The binder covers a surface of an Actinomycetes NUDIX domain-containing protein made up of a helix bearing glutamates, a proline-containing loop, and strands carrying basic side chains. All structures and effects described here are predictions, with no binding measurements behind them.

The target sequence is: MSTPRIREAARAIVLDETDRVLLLRYDEGDGVFWATPGGALDPGEDHLAAARRELAEELGVIDVELGPKVATRSKEHLIQGKITQQIESYFICARKARELFGGGSSPQARS

The binder is an antibody Fv, starting from: VH: QVQLVQSGAEVKKPGASVKVSCKASGYSFTRHRIHWVRQAPGQGLEWMGYIIPKVSEPKYNEKFKGKATMTSDTSASTAYMELSSLRSDDTAVYYCARILRGATSFPYWGQGTTVTVSS VL: DIVMTQSPSTLSASVGDRVTITCKASQSINNYLAWYQQKPGKAPKLLISDTDKLQSGVPSRFSGSGSGTEFTLTISSLQPDDFATYFCQQLYDSPRTFGQGTKLEIK

Folding the sequences together gives this model.
């Protein structure tokens, strides 16, 4: 019996002052979708490192304390002709969106 | 079309330094990391690390810490790698490369920059 | 570091031959394996990602298979343009390591 392919991702939950969740607009070839900041783990990367890296890449935010893990989602779907189990781990950001972006542009927030 | 265009070949003496550039076009420079890979003459490929242009934050393969310094200039859409205290065994072709988001393999490469360190 | 060992180091073959190149990992890398082709003086070209996913624009005579620790690249009918050096790369653990290469030469 073959095992399904596993793809792991880490995401950050960034809240505004009214506890709405920050979502980013991704436009990736086949359409637009909205998701928390994050993405797939790099080789050898743990989940917290991945979430921090994704915040740096996507939002230009560094030196952010993340944790604890507040959710895990698991979903199976067909990717590249193979059944893949996608496992996403969600980590709360200790600082609010206003504190992260206080002098610059603010990404859209949604609850 | 994604393009990575690197600076020209360099000949250096031992002890000198060299700064290789990698100018990106055809995509939003700040949204993708630039990786560096070297290939010594007649040898295989070695991943050296990457730069995150949006924050100018590098990550190094431990083997190259202290040898390589990776930086970027977002106004010029250019990544740089500086090699210090050159030795003859630093003679190699140095490539910049980029991944697709959500992937780990390298579909996009610069043409390579040959660095020759004469003994 | 995960060591990637390719065999053979050099392969002599004729146009029209079926050739197979093997890559072994020092530990399981699941399916996180890519294949590259490199010609002298040129950058590597990505052929296959995720063990068996052919990149756009790569001829269908190229295929990949394997899992865990053993992987193969197959060229079903060798063409003149295929004489090059081939590298595998694991993308499971850091640092991202390459095999030492297989030089495919005309017989």
């Amino acid at each position: 019996m073959s095992t399904p392919r596993i793809r792991e991702a880490a995401r950050a939950i960034v809240l505004d002052e009214t506890d709405r969740v920050l979502l980013l607009r991704y436009d990736e070839g086949d359409g637009v979708f909205w998701a928390t900041p994050g993405g797939a783990l790099d080789p050898g990367e743990d989940h917290l490192a991945a979430a921090r890296r994704e915040l740096a890449e996507e939002l230009g935010v560094i030196d952010v304390e993340l944790g604890p893990k507040v959710a895990t989602r698991s979903k199976e779907h067909l990717i590249q002709g193979k059944i893949t189990q996608q496992i996403e781990s969600y980590f709360i950001c200790a600082r609010k969106a206003r504190e992260l972006f206080g002098g610059g542009s603010s990404p859209q927030a949604r609850s | 079309q994604v393009q990575l265009v690197q600076s020209g070949a360099e000949v250096k003496k031992p002890g000198a330094s060299v700064k290789v550039s990698c100018k990106a076009s055809g995509y939003s420079f700040t949204r993708h990391r630039i990786h560096w890979v070297r290939q010594a003459p007649g040898q295989g490929l070695e991943w050296m690390g990457y730069i995150i242009p949006k924050v100018s934050e590098p990550k190094y393969n431990e083997k190259f810490k202290g040898k390589a310094t990776m930086t970027s200039d977002t106004s010029a859409s250019t990544a740089y790698m500086e090699l210090s205290s050159l030795r003859s065994d630093d003679t190699a072709v140095y490539y910049c490369a980029r991944i697709l988001r959500g992937a780990t393999s390298f579909p996009y490469w610069g043409q390579g920059t040959t660095v020759t360190v004469s003994s | 570091d995960i060591v990637m060992t390719q065999s053979p180091s050099t392969l002599s073959a004729s146009v029209g031959d079926r050739v197979t190149i093997t890559c072994k990992a020092s530990q399981s890398i699941n399916n996180y394996l890519a294949w590259y082709q490199q010609k002298p003086g040129k950058a590597p070209k990505l052929l296959i990602s995720d063990t068996d996913k052919l990149q756009s624009g790569v001829p269908s005579r190229f295929s990949g298979s394997g899992s865990g620790t053993e992987f193969t690249l197959t060229i079903s009918s060798l063409q003149p343009d295929d004489f090059a050096t081939y590298f595998c790369q694991q993308l499971y653990d850091s640092p991202r390591t390459f095999g030492q290469g297989t030089k495919l030469e005309i017989k």

Binder residues are marked HC (heavy chain) or LC (light chain) and numbered sequentially along each chain; unmarked residues belong to the target. Each mutant is made from, and compared with, the baseline, the best design so far.

The first mutant is HC G102→N/LC D50→L/LC Y92→L. Initially, HC G102 grazes A40, LC D50 forms a salt bridge with R7, and LC Y92 shares a backbone-to-backbone hydrogen bond with G44. Predicted affinity is far lower, and the complex cannot be modelled reliably. Losing the charge partner of R7 is a plausible cause, but the three effects cannot be separated.

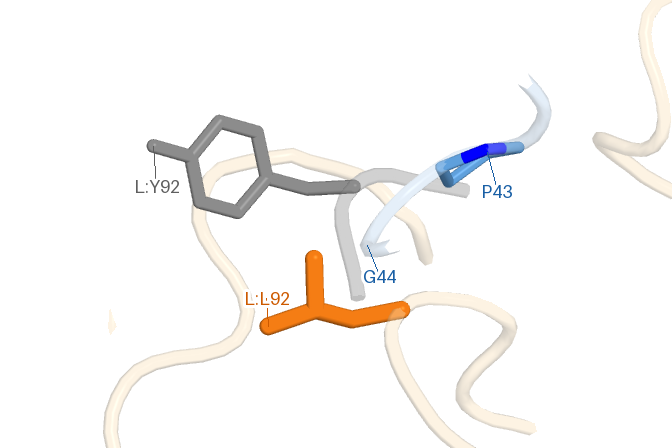
LC Y92→L near P43 and G44, with the old side chain gray, the new one orange and target residues blue. Only one of the repeated predictions is pictured each time, with dashes for its possible hydrogen bonds; the text counts only contacts that most of the models share.

LC N31→D alters an asparagine that rests against R5. Predicted binding is improved, and the mutant becomes the baseline. The aspartate keeps that packing and forms salt bridges with R5 and K82. Meanwhile, LC D50 replaces LC D52 as a salt-bridge partner of R5 and gains a backbone hydrogen bond with K82. A negative charge of nearly unchanged shape probably suits these basic strands.

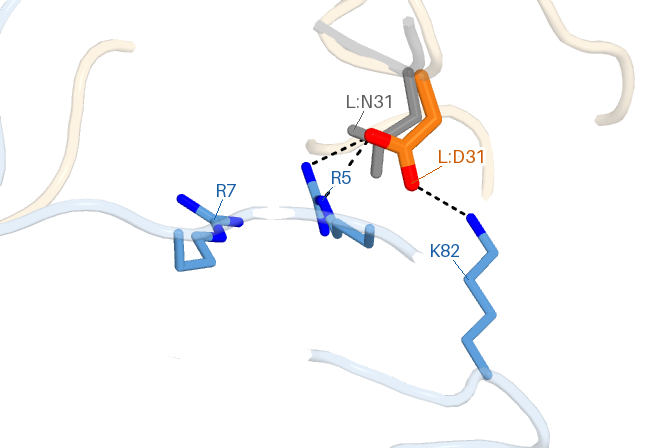
LC N31→D beside R5, R7 and K82.

LC Y32→N/LC K53→T/LC R96→V spans all three light-chain binding loops. The tyrosine contacts R5 and hydrogen-bonds to the I6 backbone; the lysine meets Q80, near the like charges of R5 and R7; the arginine pairs with D42 and leans on P43. The combination is expected to hurt greatly. LC N32 and LC V96 make no lasting contact, LC T53 only brushes Q80 and K82, and the bond between LC Y92 and G44 disappears. The shorter side chains seem to surrender too much contact together.

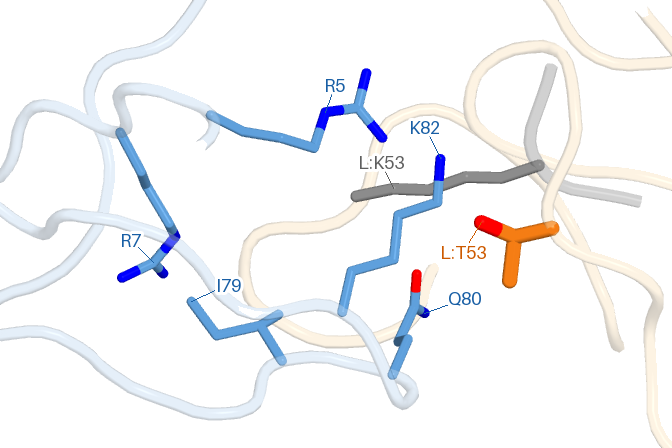
LC K53→T with R5, R7, I79, Q80 and K82.

LC L91→D replaces a leucine in marginal contact with P43. Predicted affinity is higher, so the mutation is kept. The aspartate itself hardly engages P43, but LC D31 trades its K82 salt bridge for one with R7, and LC Y32 packs against R7 while losing its bond to I6. LC D50 also loses its bridge to R5. The benefit may be indirect; local contacts do not explain it.

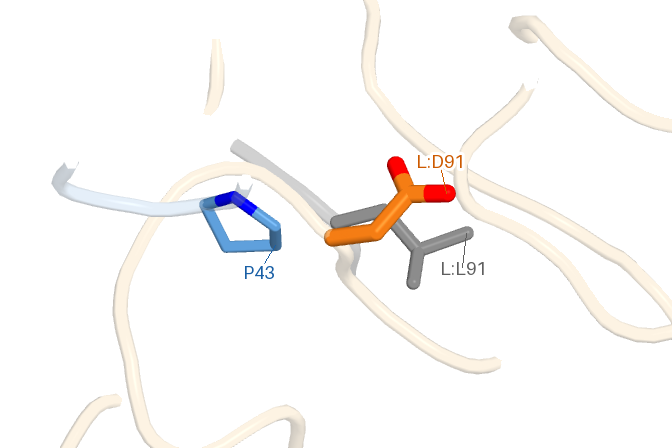
LC L91→D next to P43.

HC V55→G removes a side chain nestled against A56, G60 and I62, where the helix ends. Predicted binding is sharply reduced. Glycine scarcely reaches A56 and I62, and neighbouring HC K54 loses its packing with E58 and L59. Valine likely supplies nonpolar contact while steadying its own loop.

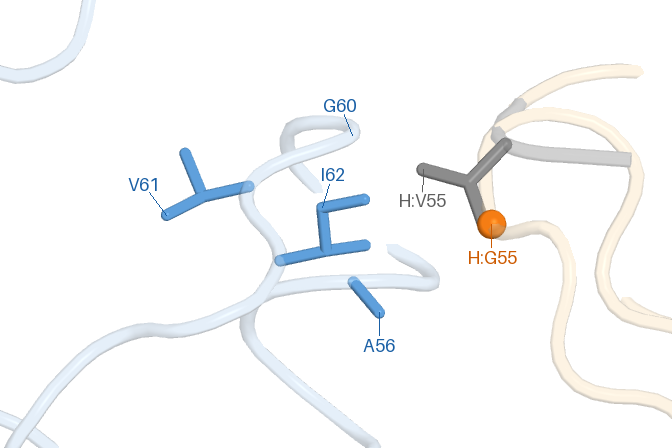
HC V55→G with A56, G60, V61 and I62.

HC R33→K changes an arginine that forms salt bridges with D42 and E57 and lies against both E57 and the like-charged R53. This is expected to reduce affinity. Lysine preserves both bridges but stops packing against R53 while remaining near its charge. The broad, flat guanidinium group of arginine apparently offers something beyond charge alone.

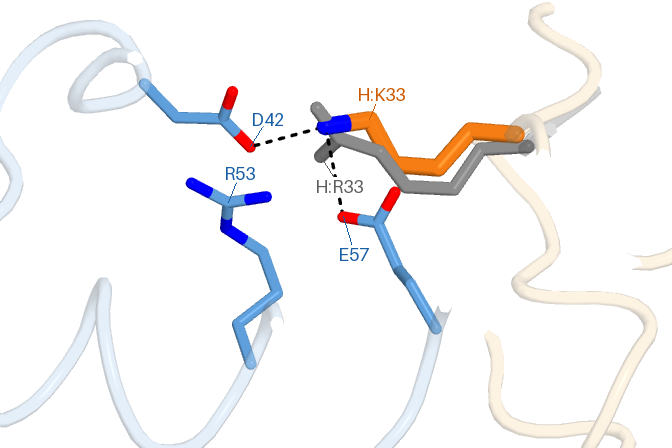
HC R33→K among D42, R53 and E57.

In HC R31→N/HC T104→L/LC K53→L, the original arginine skims R25 and E57, the threonine skims L41 and P43, and the lysine now rests on I79. The set is expected to help, and all three mutations enter the baseline. LC L53 packs against R5, I79 and Q80, both new heavy-chain residues remain peripheral, and HC K54 gains a hydrogen bond to the E58 backbone. Exchanging a positive charge for nonpolar surface beside the basic strands may contribute, although no mutant isolates it.

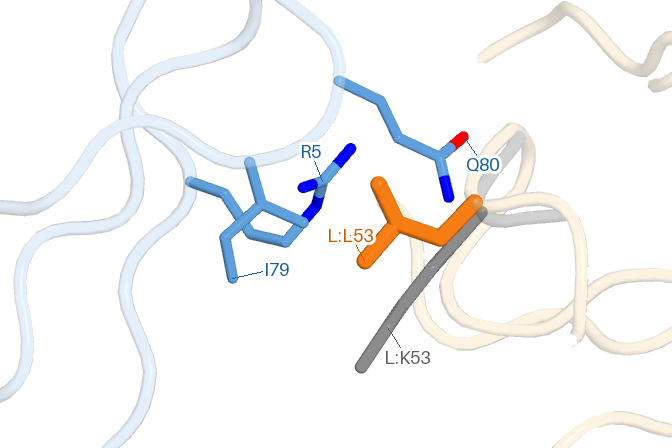
LC K53→L beside R5, I79 and Q80.

HC R33→L/HC Y50→E/HC K54→S faces the helix. The arginine bridges D42 and E57, the tyrosine lightly touches D42 and R53, and the lysine runs along E57 to G60, bonding to the E58 backbone. Predicted affinity is much lower, with no dependable binding geometry. Lost salt bridges, lost packing and a new acid near D42 could each play a part.

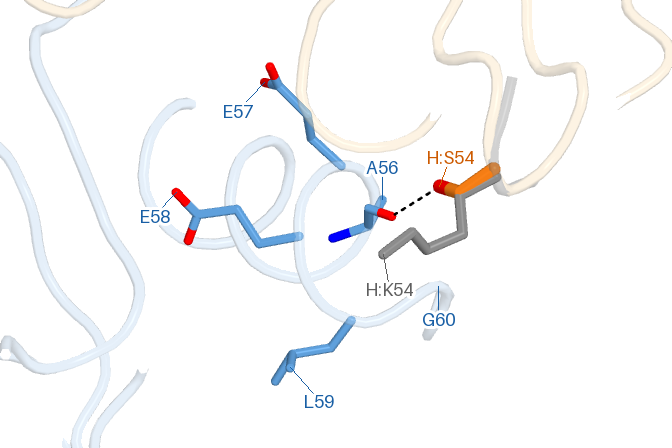
HC K54→S along A56, E57, E58, L59 and G60.

HC R33→G/LC Y32→F/LC L53→I alters the same arginine, the tyrosine lying against R7, and the leucine contacting R5, I79 and Q80. Together they are expected to reduce affinity severely, and the binder's placement becomes uncertain. Removal of the arginine is the most drastic chemical change and thus a natural suspect, though the light-chain mutations may also matter.

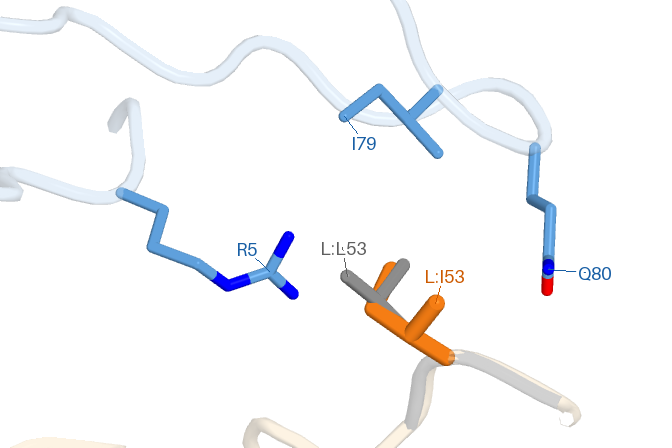
LC L53→I, laid onto the baseline's pose, with R5, I79 and Q80.

HC R33→F changes only the residue pairing with D42 and E57. Predicted binding is greatly reduced, and no trustworthy arrangement emerges. Phenylalanine is flat but cannot form salt bridges. Considered with the milder loss for lysine, and the large losses in the leucine and glycine combinations, this suggests that positive charge matters most here and that arginine's shape adds to it.

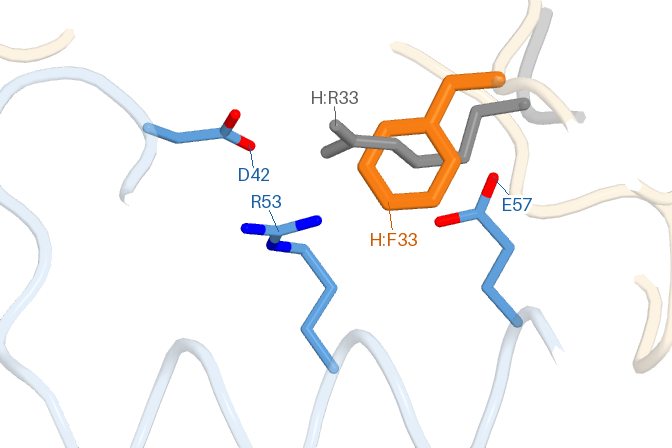
HC R33→F among D42, R53 and E57.

HC G102→A/LC D93→G/LC R96→I involves a glycine grazing A40, an aspartate grazing P43 and G44, and an arginine that, in this baseline, contacts P43 without bridging to D42. Predicted affinity is lower. The replacements make much the same contacts, and HC L104 even settles against P43, so the contacts leave the loss unexplained.

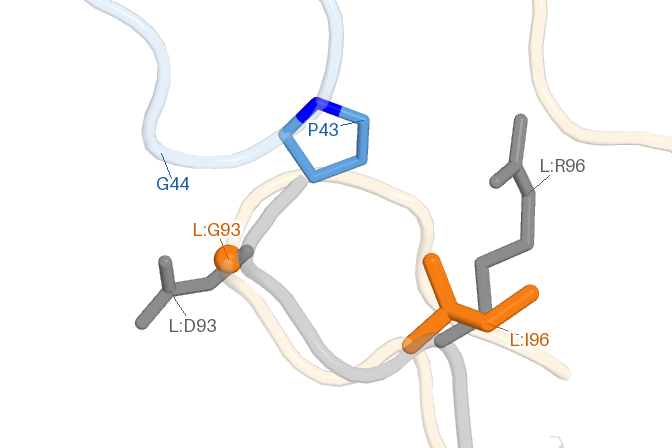
LC D93→G/LC R96→I near P43 and G44.

HC I52→R replaces an isoleucine seated on A56 and E57 of the helix. It is expected to hurt badly. The arginine retains contact with E57 but not A56, and HC R33 loses its packing against R53, although LC D50 gains packing with R7. A long, charged side chain probably fits this small nonpolar spot poorly, especially near other arginines.

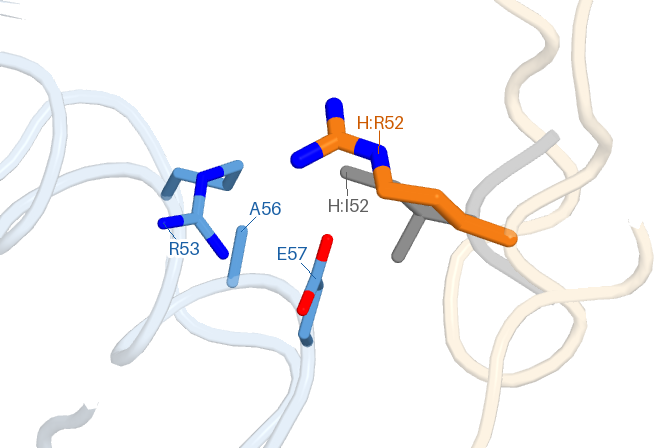
HC I52→R with R53, A56 and E57.

LC R96→Y singles out the arginine resting on P43. Predicted binding is reduced. Tyrosine still packs against the proline, so no lost contact accounts for the result. Since the mutants carrying valine or isoleucine here also fall short, arginine's charge may be useful near D42, its partner in earlier baselines.

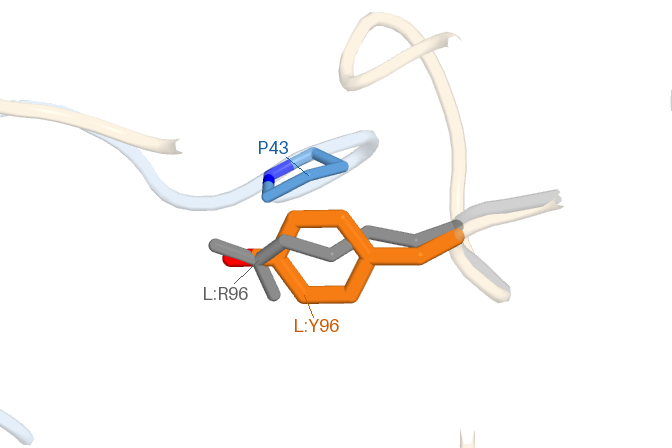
LC R96→Y next to P43.

LC L54→S changes a residue that hydrogen-bonds to Q80 through its backbone. Predicted binding is essentially unchanged, and the baseline keeps leucine. Serine makes the same bond, presumably because it does not depend on the side chain.

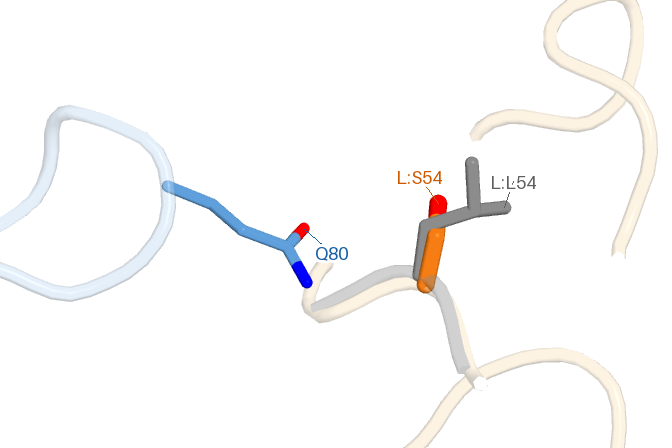
LC L54→S beside Q80.

LC S94→N alters a serine at the fringe of P43 and G44. Predicted affinity stays about the same, and the mutation is not adopted. Asparagine is equally peripheral, which suggests that either small polar residue is tolerated.

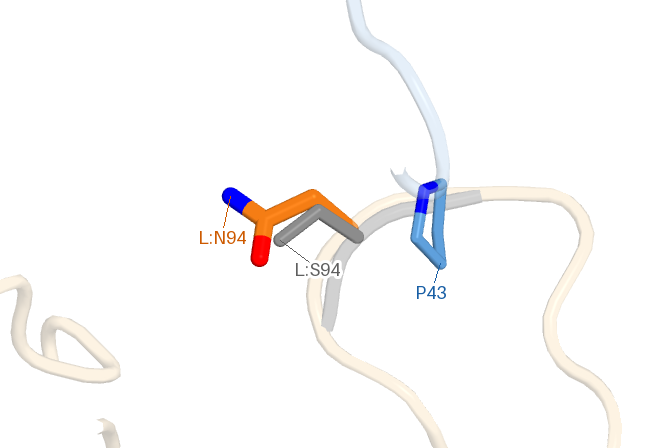
LC S94→N near P43.

The best design overall carries HC R31→N/HC T104→L/LC N31→D/LC K53→L/LC L91→D. Its interface is modelled with confidence, and its predicted affinity is far higher than that of the starting design.

Its sequence is: VH: QVQLVQSGAEVKKPGASVKVSCKASGYSFTNHRIHWVRQAPGQGLEWMGYIIPKVSEPKYNEKFKGKATMTSDTSASTAYMELSSLRSDDTAVYYCARILRGALSFPYWGQGTTVTVSS VL: DIVMTQSPSTLSASVGDRVTITCKASQSINDYLAWYQQKPGKAPKLLISDTDLLQSGVPSRFSGSGSGTEFTLTISSLQPDDFATYFCQQDYDSPRTFGQGTKLEIK

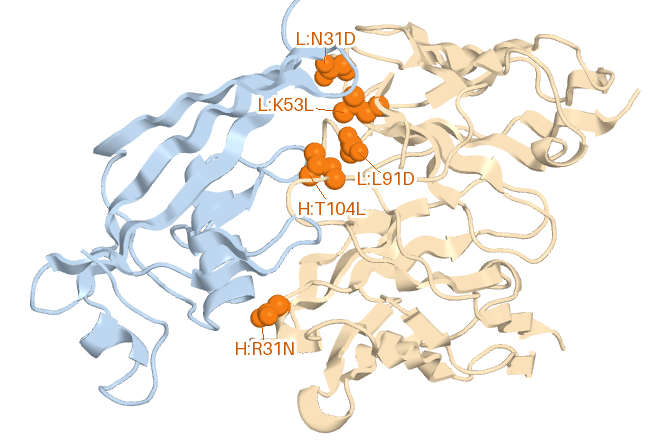
The whole final complex, with the target pale blue, the binder pale orange and side chains that differ from the start as orange spheres.

The predictions favor a binder that matches each region of this surface separately. The acidic residues call for arginines: HC R33 for D42 and E57, and HC R101, never varied here, for E28 and E58. The helix and its end suit compact nonpolar side chains at HC I52 and HC V55, with HC K54 lying alongside. The basic strands suit the aspartates LC D31, LC D50 and LC D52, with LC Y32 against R7 and, on evidence from a combined mutant only, LC L53 against I79. Around the P43 loop, LC D91 and LC R96 are preferred, while LC Y92 supplies a backbone bond to G44. The predictions argue against replacing HC R33 or LC R96, putting glycine at HC V55 or arginine at HC I52, and, less certainly, removing negative charge opposite R5 and R7.